The target is the 2′,3′-cyclic phosphodiesterase from Sulfurifustis variabilis.

Target sequence: MVSSRLQAPVVENRYSLWLMPPAPVRGRFADLIAHLSERLGTPRFEPHLTLSGGVFASPADPLARVADLAARHPPVPVRLTHAEYTDAYFRCLYVRAALTPTLHALQCAAAEALGQQPDRDFMPHLSLVYGRLGPERKEHILDAIGRRFDLDFLADRLALYAPEGEPAAWRPVAEFVLSGSP

Starting minibinder sequence: PSPEERAAFEREAERLGFRVFVFPPQVRLGLKSPDPSAERRRELRRALARLKRRFPGIPLPDKSIFL

Predicted structure:
């Protein structure tokens, strides 16, 4: 056994819990993400809104916890608004979603299910590009594709990911239907 | 625009060398070719102008087609 990992931080399992757009919205965004990835040489990934992510200690039986979460919550309306960008690799170019009370409540419940504190700065969004691009390049992309994304949809699935390796290789650990009563 | 007008637009845009991405309030166009020649870029600009004239009800961004 190679000991090179003995000096790494104490990190057990990590998960990211995603809210998934439904068909046909999911396919439309997957096509745009794939197109941008081809043009820019950046990785592809599945369209999603992250509810709870990052590195955290795994609770006991995270699949059962997320299944219980999904059983208690109805499908969630998502209202997209406009595209933005930052210098962060995983928040390079994205579409913002309105932070509604329903979406905020789901985010808080998702963090609790995974033994995490809710992100105080939760800013729901759907990424279009991961990577490092200069601001002039991102402005040109937005000029070409337009900045407004006035699209509403009802998201009815959660996906639990253990995102390891390149984003293009990420696959869900499990998916769950939001089946709670309104 | 009606679903029929949208479909006709999409067929013509595809034929002319564009990909079509529909996200309200606009329809977005991308290039099928990732690196077209200068001559092809000029052709695509003329094609975009024709699309705008033929389908004035389809809301397109004002800017470049280099997406």
């Amino acid at each position: 056994m190679v000991s090179s990992r003995l000096q790494a931080p104490v990190v057990e399992n990590r998960y990211s819990l995603w809210l998934m757009p439904p068909a046909p919205v999911r396919g439309r965004f997957a096509d745009l993400i794939a197109h941008l990835s081809e043009r820019l040489g950046t990785p592809r990934f599945e369209p999603h809104l992250t509810l709870s992510g990052g590195v955290f200690a795994s609770p006991a039986d995270p699949l059962a916890r997320v299944a219980d979460l999904a059983a208690r919550h109805p499908p969630v309306p998502v209202r997209l608004t406009h595209a933005e960008y930052t210098d962060a690799y995983f928040r390079c170019l994205y579409v913002r979603a309105a932070l509604t009370p329903t979406l905020h409540a789901l985010q808080c419940a998702a963090a609790e299910a995974l033994g995490q504190q809710p992100d105080r700065d939760f800013m729901p969004h759907l990424s279009l590009v991961y990577g490092r691009l200069g601001p002039e390049r991102k402005e040109h992309i937005l000029d070409a594709i337009g900045r407004r994304f006035d699209l509403d949809f009802l998201a009815d699935r959660l996906a639990l990911y253990a995102p390891e390796g390149e984003p293009a290789a990420w696959r869900p650990v499990a998916e769950f239907v939001l089946s709670g009563s309104p | 625009p009606s679903p029929e007008e949208r479909a006709a637009f999409e067929r013509e845009a595809e034929r002319l060398g564009f990909r079509v991405f529909v996200f309200p309030p606009q329809v977005r166009l991308g290039l099928k070719s990732p690196d077209p020649s200068a001559e092809r870029r000029r052709e695509l600009r003329r094609a975009l102008a024709r699309l705008k004239r033929r389908f004035p009800g389809i809301p397109l961004p004002d800017k470049s087609i280099f997406l």

All structures and binding effects described here are computed rather than measured, and may be mistaken.

## Step 1: F21Y

F21Y is predicted to be strongly deleterious. In the parent sequence, F21 sits on the binder's first strand and rests against target residues D31, L32 and H35, but the variant cannot be placed reliably on the target. Tyrosine adds only a hydroxyl, so the likely problem is a snug site with no room or hydrogen-bond partner for that group. The parent is kept.

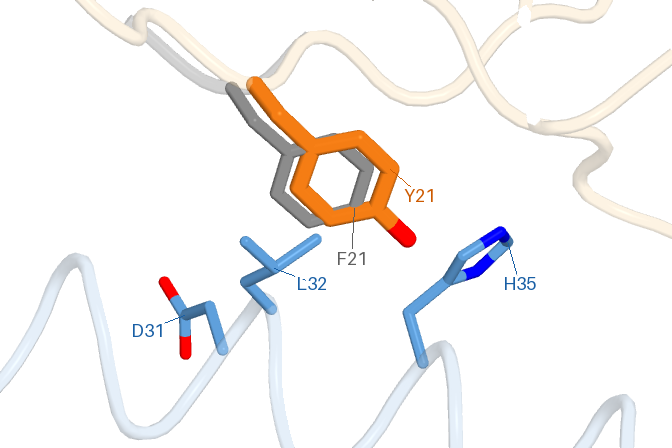
F21Y laid onto the parent's pose beside target D31, L32 and H35, with the old side chain in gray, the new one in orange and target residues in blue. Throughout, dashed lines are the polar contacts of just the one model drawn; only those that persist from model to model count as bonds in the text.

## Step 2: L31Q+F66G

The pair L31Q+F66G is predicted to be highly deleterious. Both positions lie in binder loops, where L31 grazes the target's H35 and R39, and F66 its H140 and A144. No dependable model of the complex emerges after the change, which such light contacts hardly explain. Losing two hydrophobic side chains may unsettle the binder's own structure, though neither mutation can be singled out. Both are discarded.

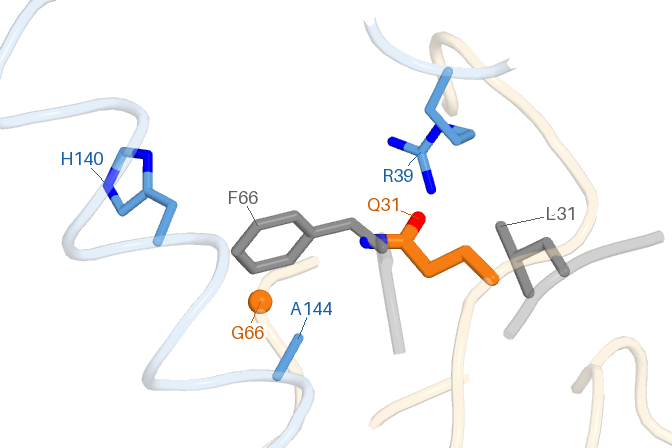
L31Q+F66G, shown with target R39, H140 and A144.

## Step 3: R19E

With R19E, the predicted effect is severely deleterious. R19, on the binder's first strand, lies against target H35, hydrogen-bonds to it and forms a salt bridge with target E38. Glutamate would replace that attraction with repulsion between two acids, a plausible reason why the variant's binding position is unresolved. R19 stays.

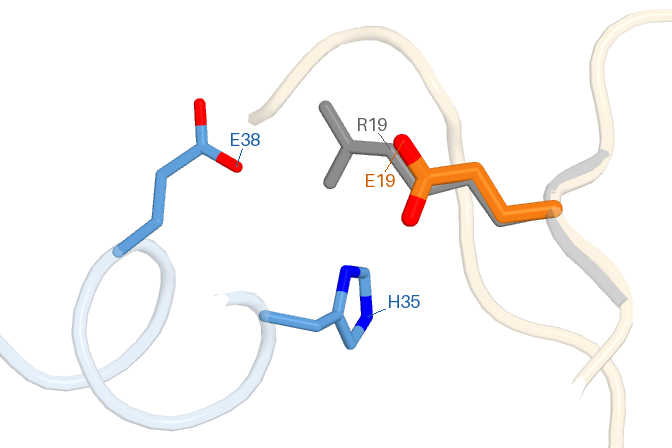
R19E laid onto the parent's pose, next to target H35 and E38.

## Step 4: S33Y+F66V

S33Y+F66V is predicted to be very deleterious. The backbone of binder loop residue S33 hydrogen-bonds to target R39, whereas Y33 only brushes that arginine. V66 keeps a faint contact with target A144 but no longer reaches H140.

The binder's P34 gains contact with target R39, yet farther away its P24 loses a backbone hydrogen bond to target D150, and its P25 leaves target R148 and D150. These distant losses suggest that the whole binder shifts, through either mutation or both. The parent is unchanged.

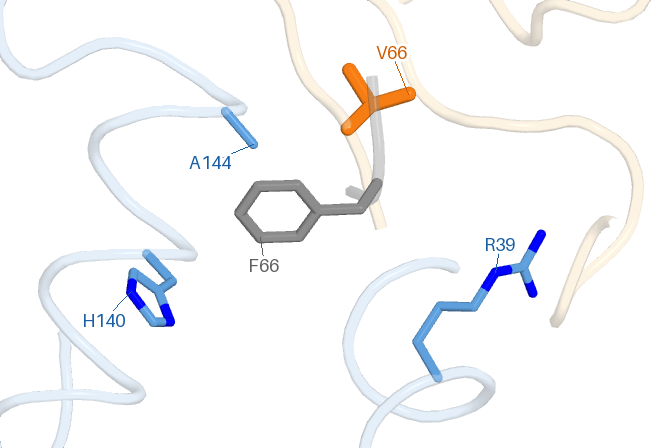
The F66V mutation of this pair, with target R39, H140 and A144.

## Step 5: F23W

Enlarging the ring with F23W is predicted to be strongly deleterious. F23, on the binder's first strand, nestles among target R28, F29, L32 and F149, a largely hydrophobic patch. The tryptophan variant finds no well-defined placement. Its double ring is probably too bulky for the space, so being hydrophobic is not enough. The mutation is dropped.

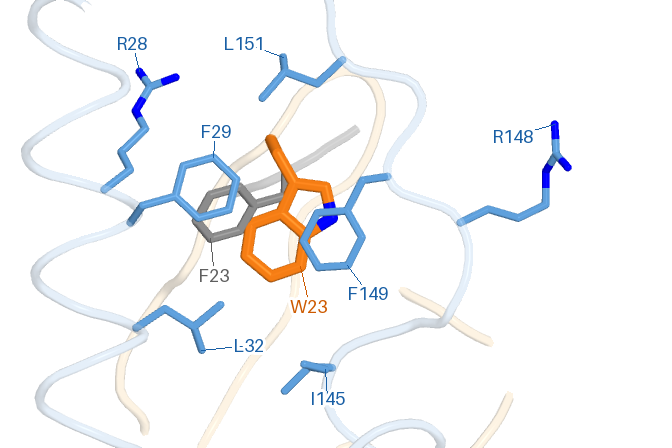
F23W among target R28, F29, L32, I145, R148, F149 and L151.

## Step 6: R19S

R19S is predicted to be deleterious, though less so than R19E. Serine makes no consistent contact with the target, giving up arginine's interactions with H35 and E38. Together, the two variants suggest that losing the long, positive side chain is costly in itself, and that a negative charge adds a further penalty. The parent retains R19.

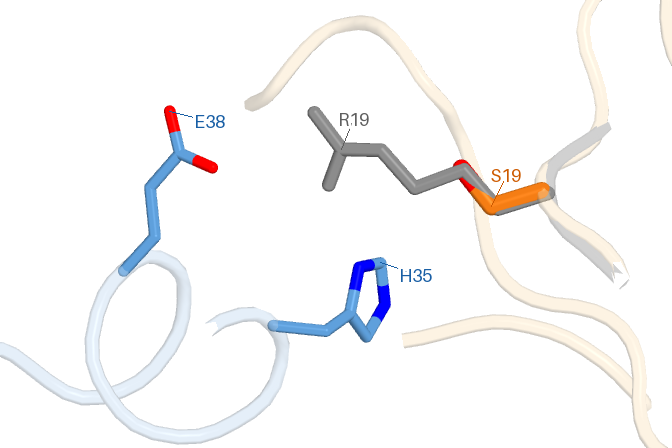
R19S beside target H35 and E38.

## Step 7: Q26L

The prediction for Q26L is neutral. Q26, on the binder's second strand, only skims target G146, and leucine skims both I145 and G146. A hydrophobic side chain helps mainly when it becomes buried, and this one seems too peripheral to gain much. The mutation is not carried forward.

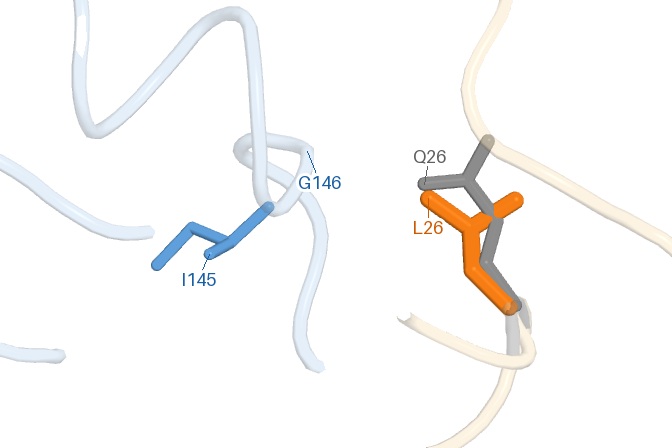
Q26L near target I145 and G146.

## Step 8: P34S

P34S is predicted to be deleterious. At this binder loop position, proline and serine alike make only glancing contact with target R39. Elsewhere, binder K63 gains a salt bridge with target D143, while binder R19 stops resting against target H35. The local contacts do not explain the result, but proline restricts the backbone, and serine may loosen the loop. P34 is kept.

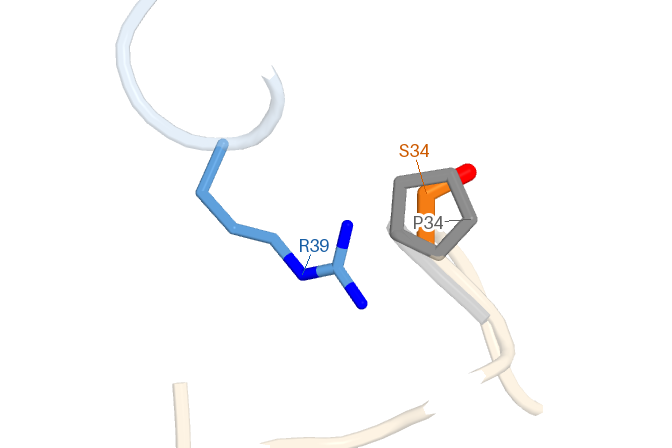
P34S next to target R39.

## Step 9: F23T

A deleterious effect is predicted for F23T. Threonine still meets target R28 and F29 but loses L32 and F149. The neighboring binder residues also suffer, as P24 loses its backbone bond to target D150 and P25 its contact with target R148. New contacts from binder L31 to target R39 and from binder P61 to target I145 do not make up the difference. A short, polar side chain apparently underfills the patch, and the parent stands.

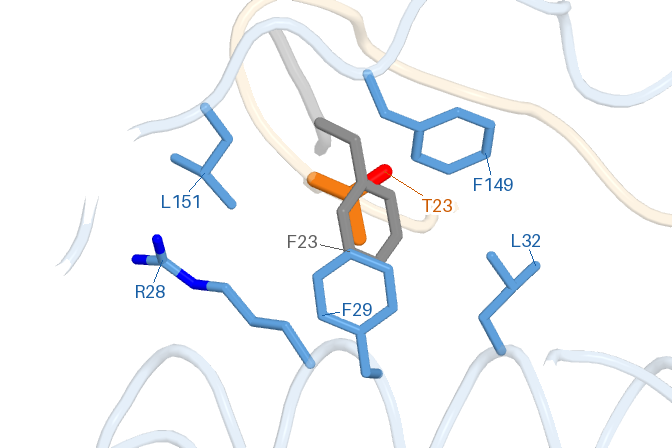
F23T with target R28, F29, L32, F149 and L151.

## Step 10: V22W+P34E

Together, V22W+P34E are predicted to be deleterious. Position 22, on the binder's first strand, has only marginal contact with target R28, whether it is valine or tryptophan. E34 lies more closely against target R39 than proline does, but no salt bridge appears despite the opposite charges.

Once again, binder P24 loses its bond to target D150, and binder P25 pulls away from target R148 and D150. Removing P34 may contribute, as in step 8, although the role of V22W cannot be separated out. Neither mutation is retained.

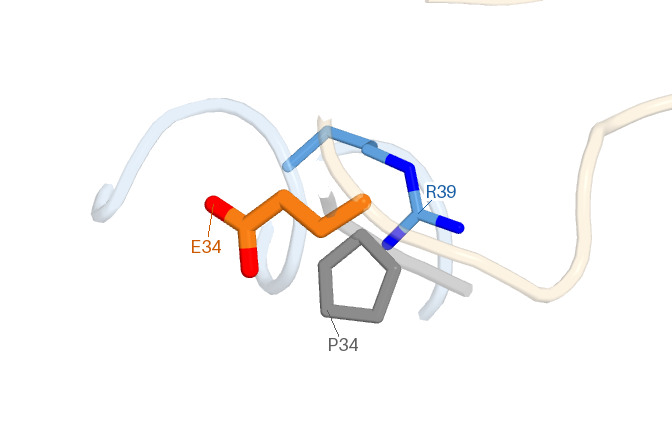
The P34E mutation of this pair, beside target R39.

## Step 11: F23M+G30T

F23M+G30T is predicted to be severely deleterious. In the parent, F23 fills the patch formed by target R28, F29, L32 and F149, while G30, on the binder's second strand, just reaches target H35. The variant has no trustworthy bound arrangement. Methionine changes the shape presented to the patch, and threonine adds a branched side chain where glycine has none. Either could disturb the fit, and this step cannot tell them apart. Both are set aside.

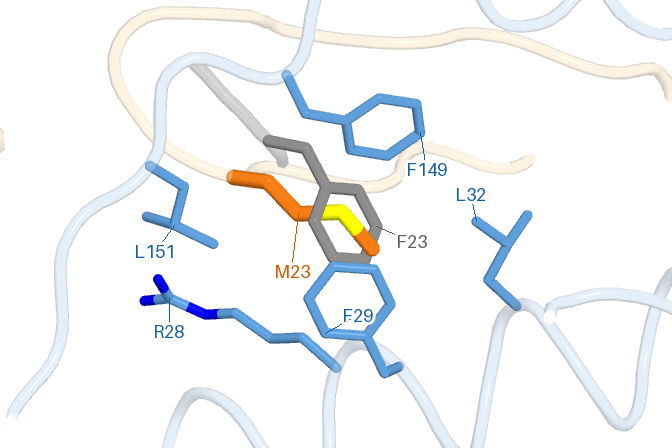
The F23M mutation of this pair, among target R28, F29, L32, F149 and L151.

## Step 12: K63N

K63N is predicted to be beneficial. K63, in the binder's C-terminal loop, leans against target D143 without forming a salt bridge in the parent, and asparagine has only slight contact there. Since contact decreases, the interface does not readily account for the gain. The shorter, uncharged side chain may suit the loop's conformation better. The K63N variant becomes the parent sequence.

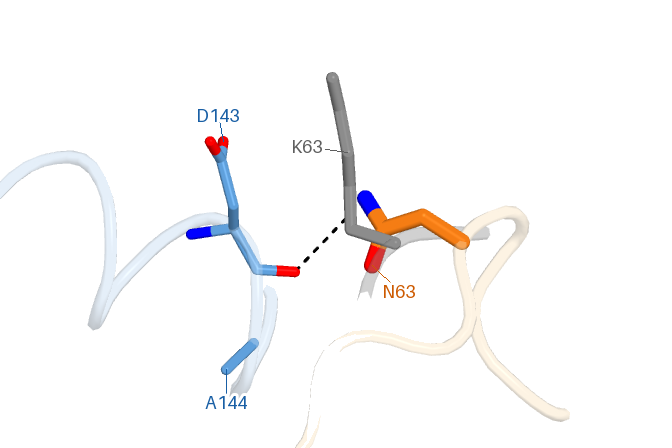
K63N near target D143 and A144.

## Step 13: P24M+Q26N

For P24M+Q26N, the prediction is strongly deleterious. The binder's P24 sits in the turn between its strands and makes the backbone hydrogen bond with target D150, while Q26 lightly touches target G146. The variant's position on the target is uncertain. Proline may hold the turn in shape for that bond, and the tolerance of Q26L makes P24M the likelier cause, but neither mutation is tested alone. The parent keeps only K63N.

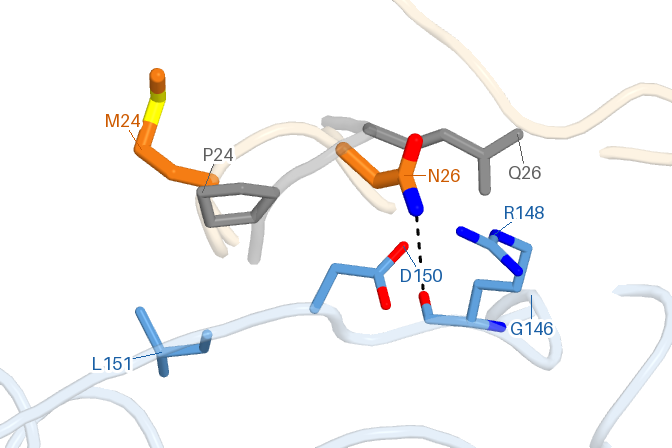
P24M+Q26N with target G146, R148, D150 and L151.

## Step 14: R28A

R28A is predicted to be beneficial. The binder's R28, on its second strand, hydrogen-bonds to the backbone of target I145 and R148 and lies against I145 and F149. Alanine keeps only the I145 contact, and farther off, binder K32 loses a backbone bond to target R39.

In exchange, binder P25 meets target F149, and binder Q26 settles against target I145 and hydrogen-bonds to the backbone of A144. Binder R19 also moves away from the like-charged target R39. Removing the long arginine seems to let the turn seat more closely, so a side chain with several hydrogen bonds can still be worth replacing. R28A joins K63N in the parent sequence.

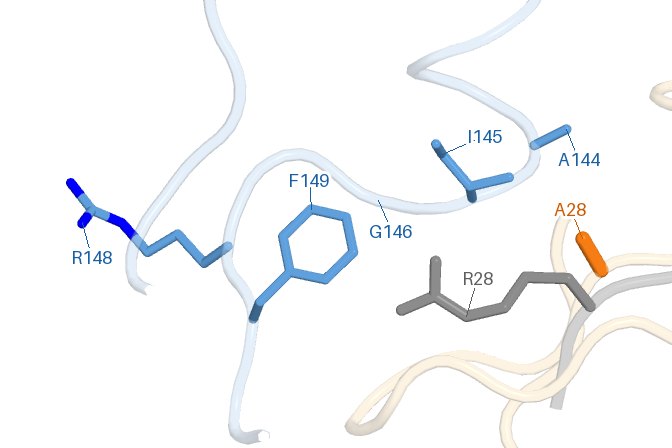
Binder R28A beside target A144, I145, G146, R148 and F149.

## Step 15: F23M+R45N

The combination F23M+R45N is predicted to be beneficial. M23 keeps phenylalanine's contacts with target F29, L32 and F149, and trades target R28 for I145. Position 45, on the binder's second helix, has no lasting target contact before or after.

Binder P24 gains contact with target L151. Around target R39, binder P34 gains side-chain contact, but binder L31 loses it, the backbone bonds from binder S33 and P34 disappear, and binder R19 brings its like charge close again.

Flexible methionine plausibly adapts well to the hydrophobic patch, though R45N could also contribute through the binder's fold. The contrast with step 11 casts suspicion on G30T, with the caveat that the parent has since changed. Both mutations are carried forward.

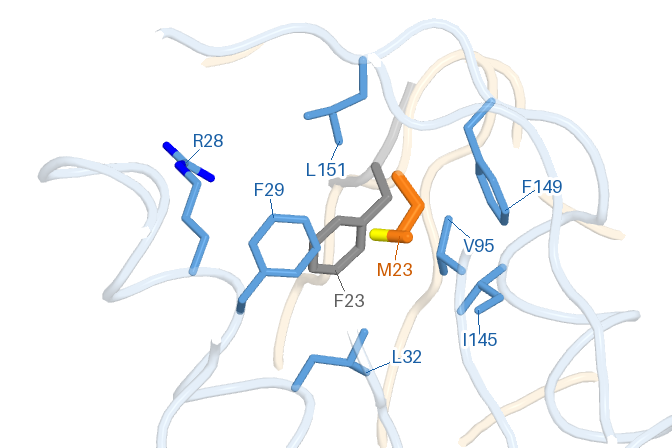
The F23M mutation of this pair, among target R28, F29, L32, V95, I145, F149 and L151.

## The resulting design

The best design carries F23M+R28A+R45N+K63N. It is predicted to bind far better than the starting sequence, and its interface is modelled with confidence.

Final sequence: PSPEERAAFEREAERLGFRVFVMPPQVALGLKSPDPSAERRRELNRALARLKRRFPGIPLPDNSIFL

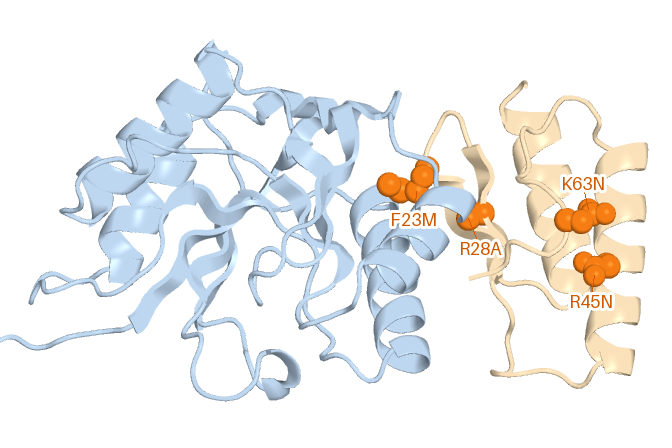
The final complex, with the target in pale blue, the binder in pale orange and the side chains that differ from the start as orange spheres.

## What this target wants from a binder

The predictions favor a first strand anchored at three binder positions. Arginine at 19 engages target H35 and E38, and phenylalanine at 21 covers target D31, L32 and H35. At 23, a medium-sized hydrophobic side chain, methionine in the best design, fills the space among target F29, L32, I145 and F149.

They also favor keeping binder P24 with its backbone bond to target D150, a bond lost in several deleterious variants. A small residue at binder position 28 appears to let P25 and Q26 approach the target. Proline is preferred at 34, beside target R39, and asparagine over lysine at 63. In the final model, binder residues 65 to 67 add contacts along the target helix spanning H140 to A144.

The changes to avoid, on these predictions, are an acidic or short side chain at 19, a hydroxyl on the ring at 21, and an oversized or small polar residue at 23. Mutations at 24, 30, 31, 33 and 66 also call for caution, although each appears only in deleterious pairs and its individual effect is unknown.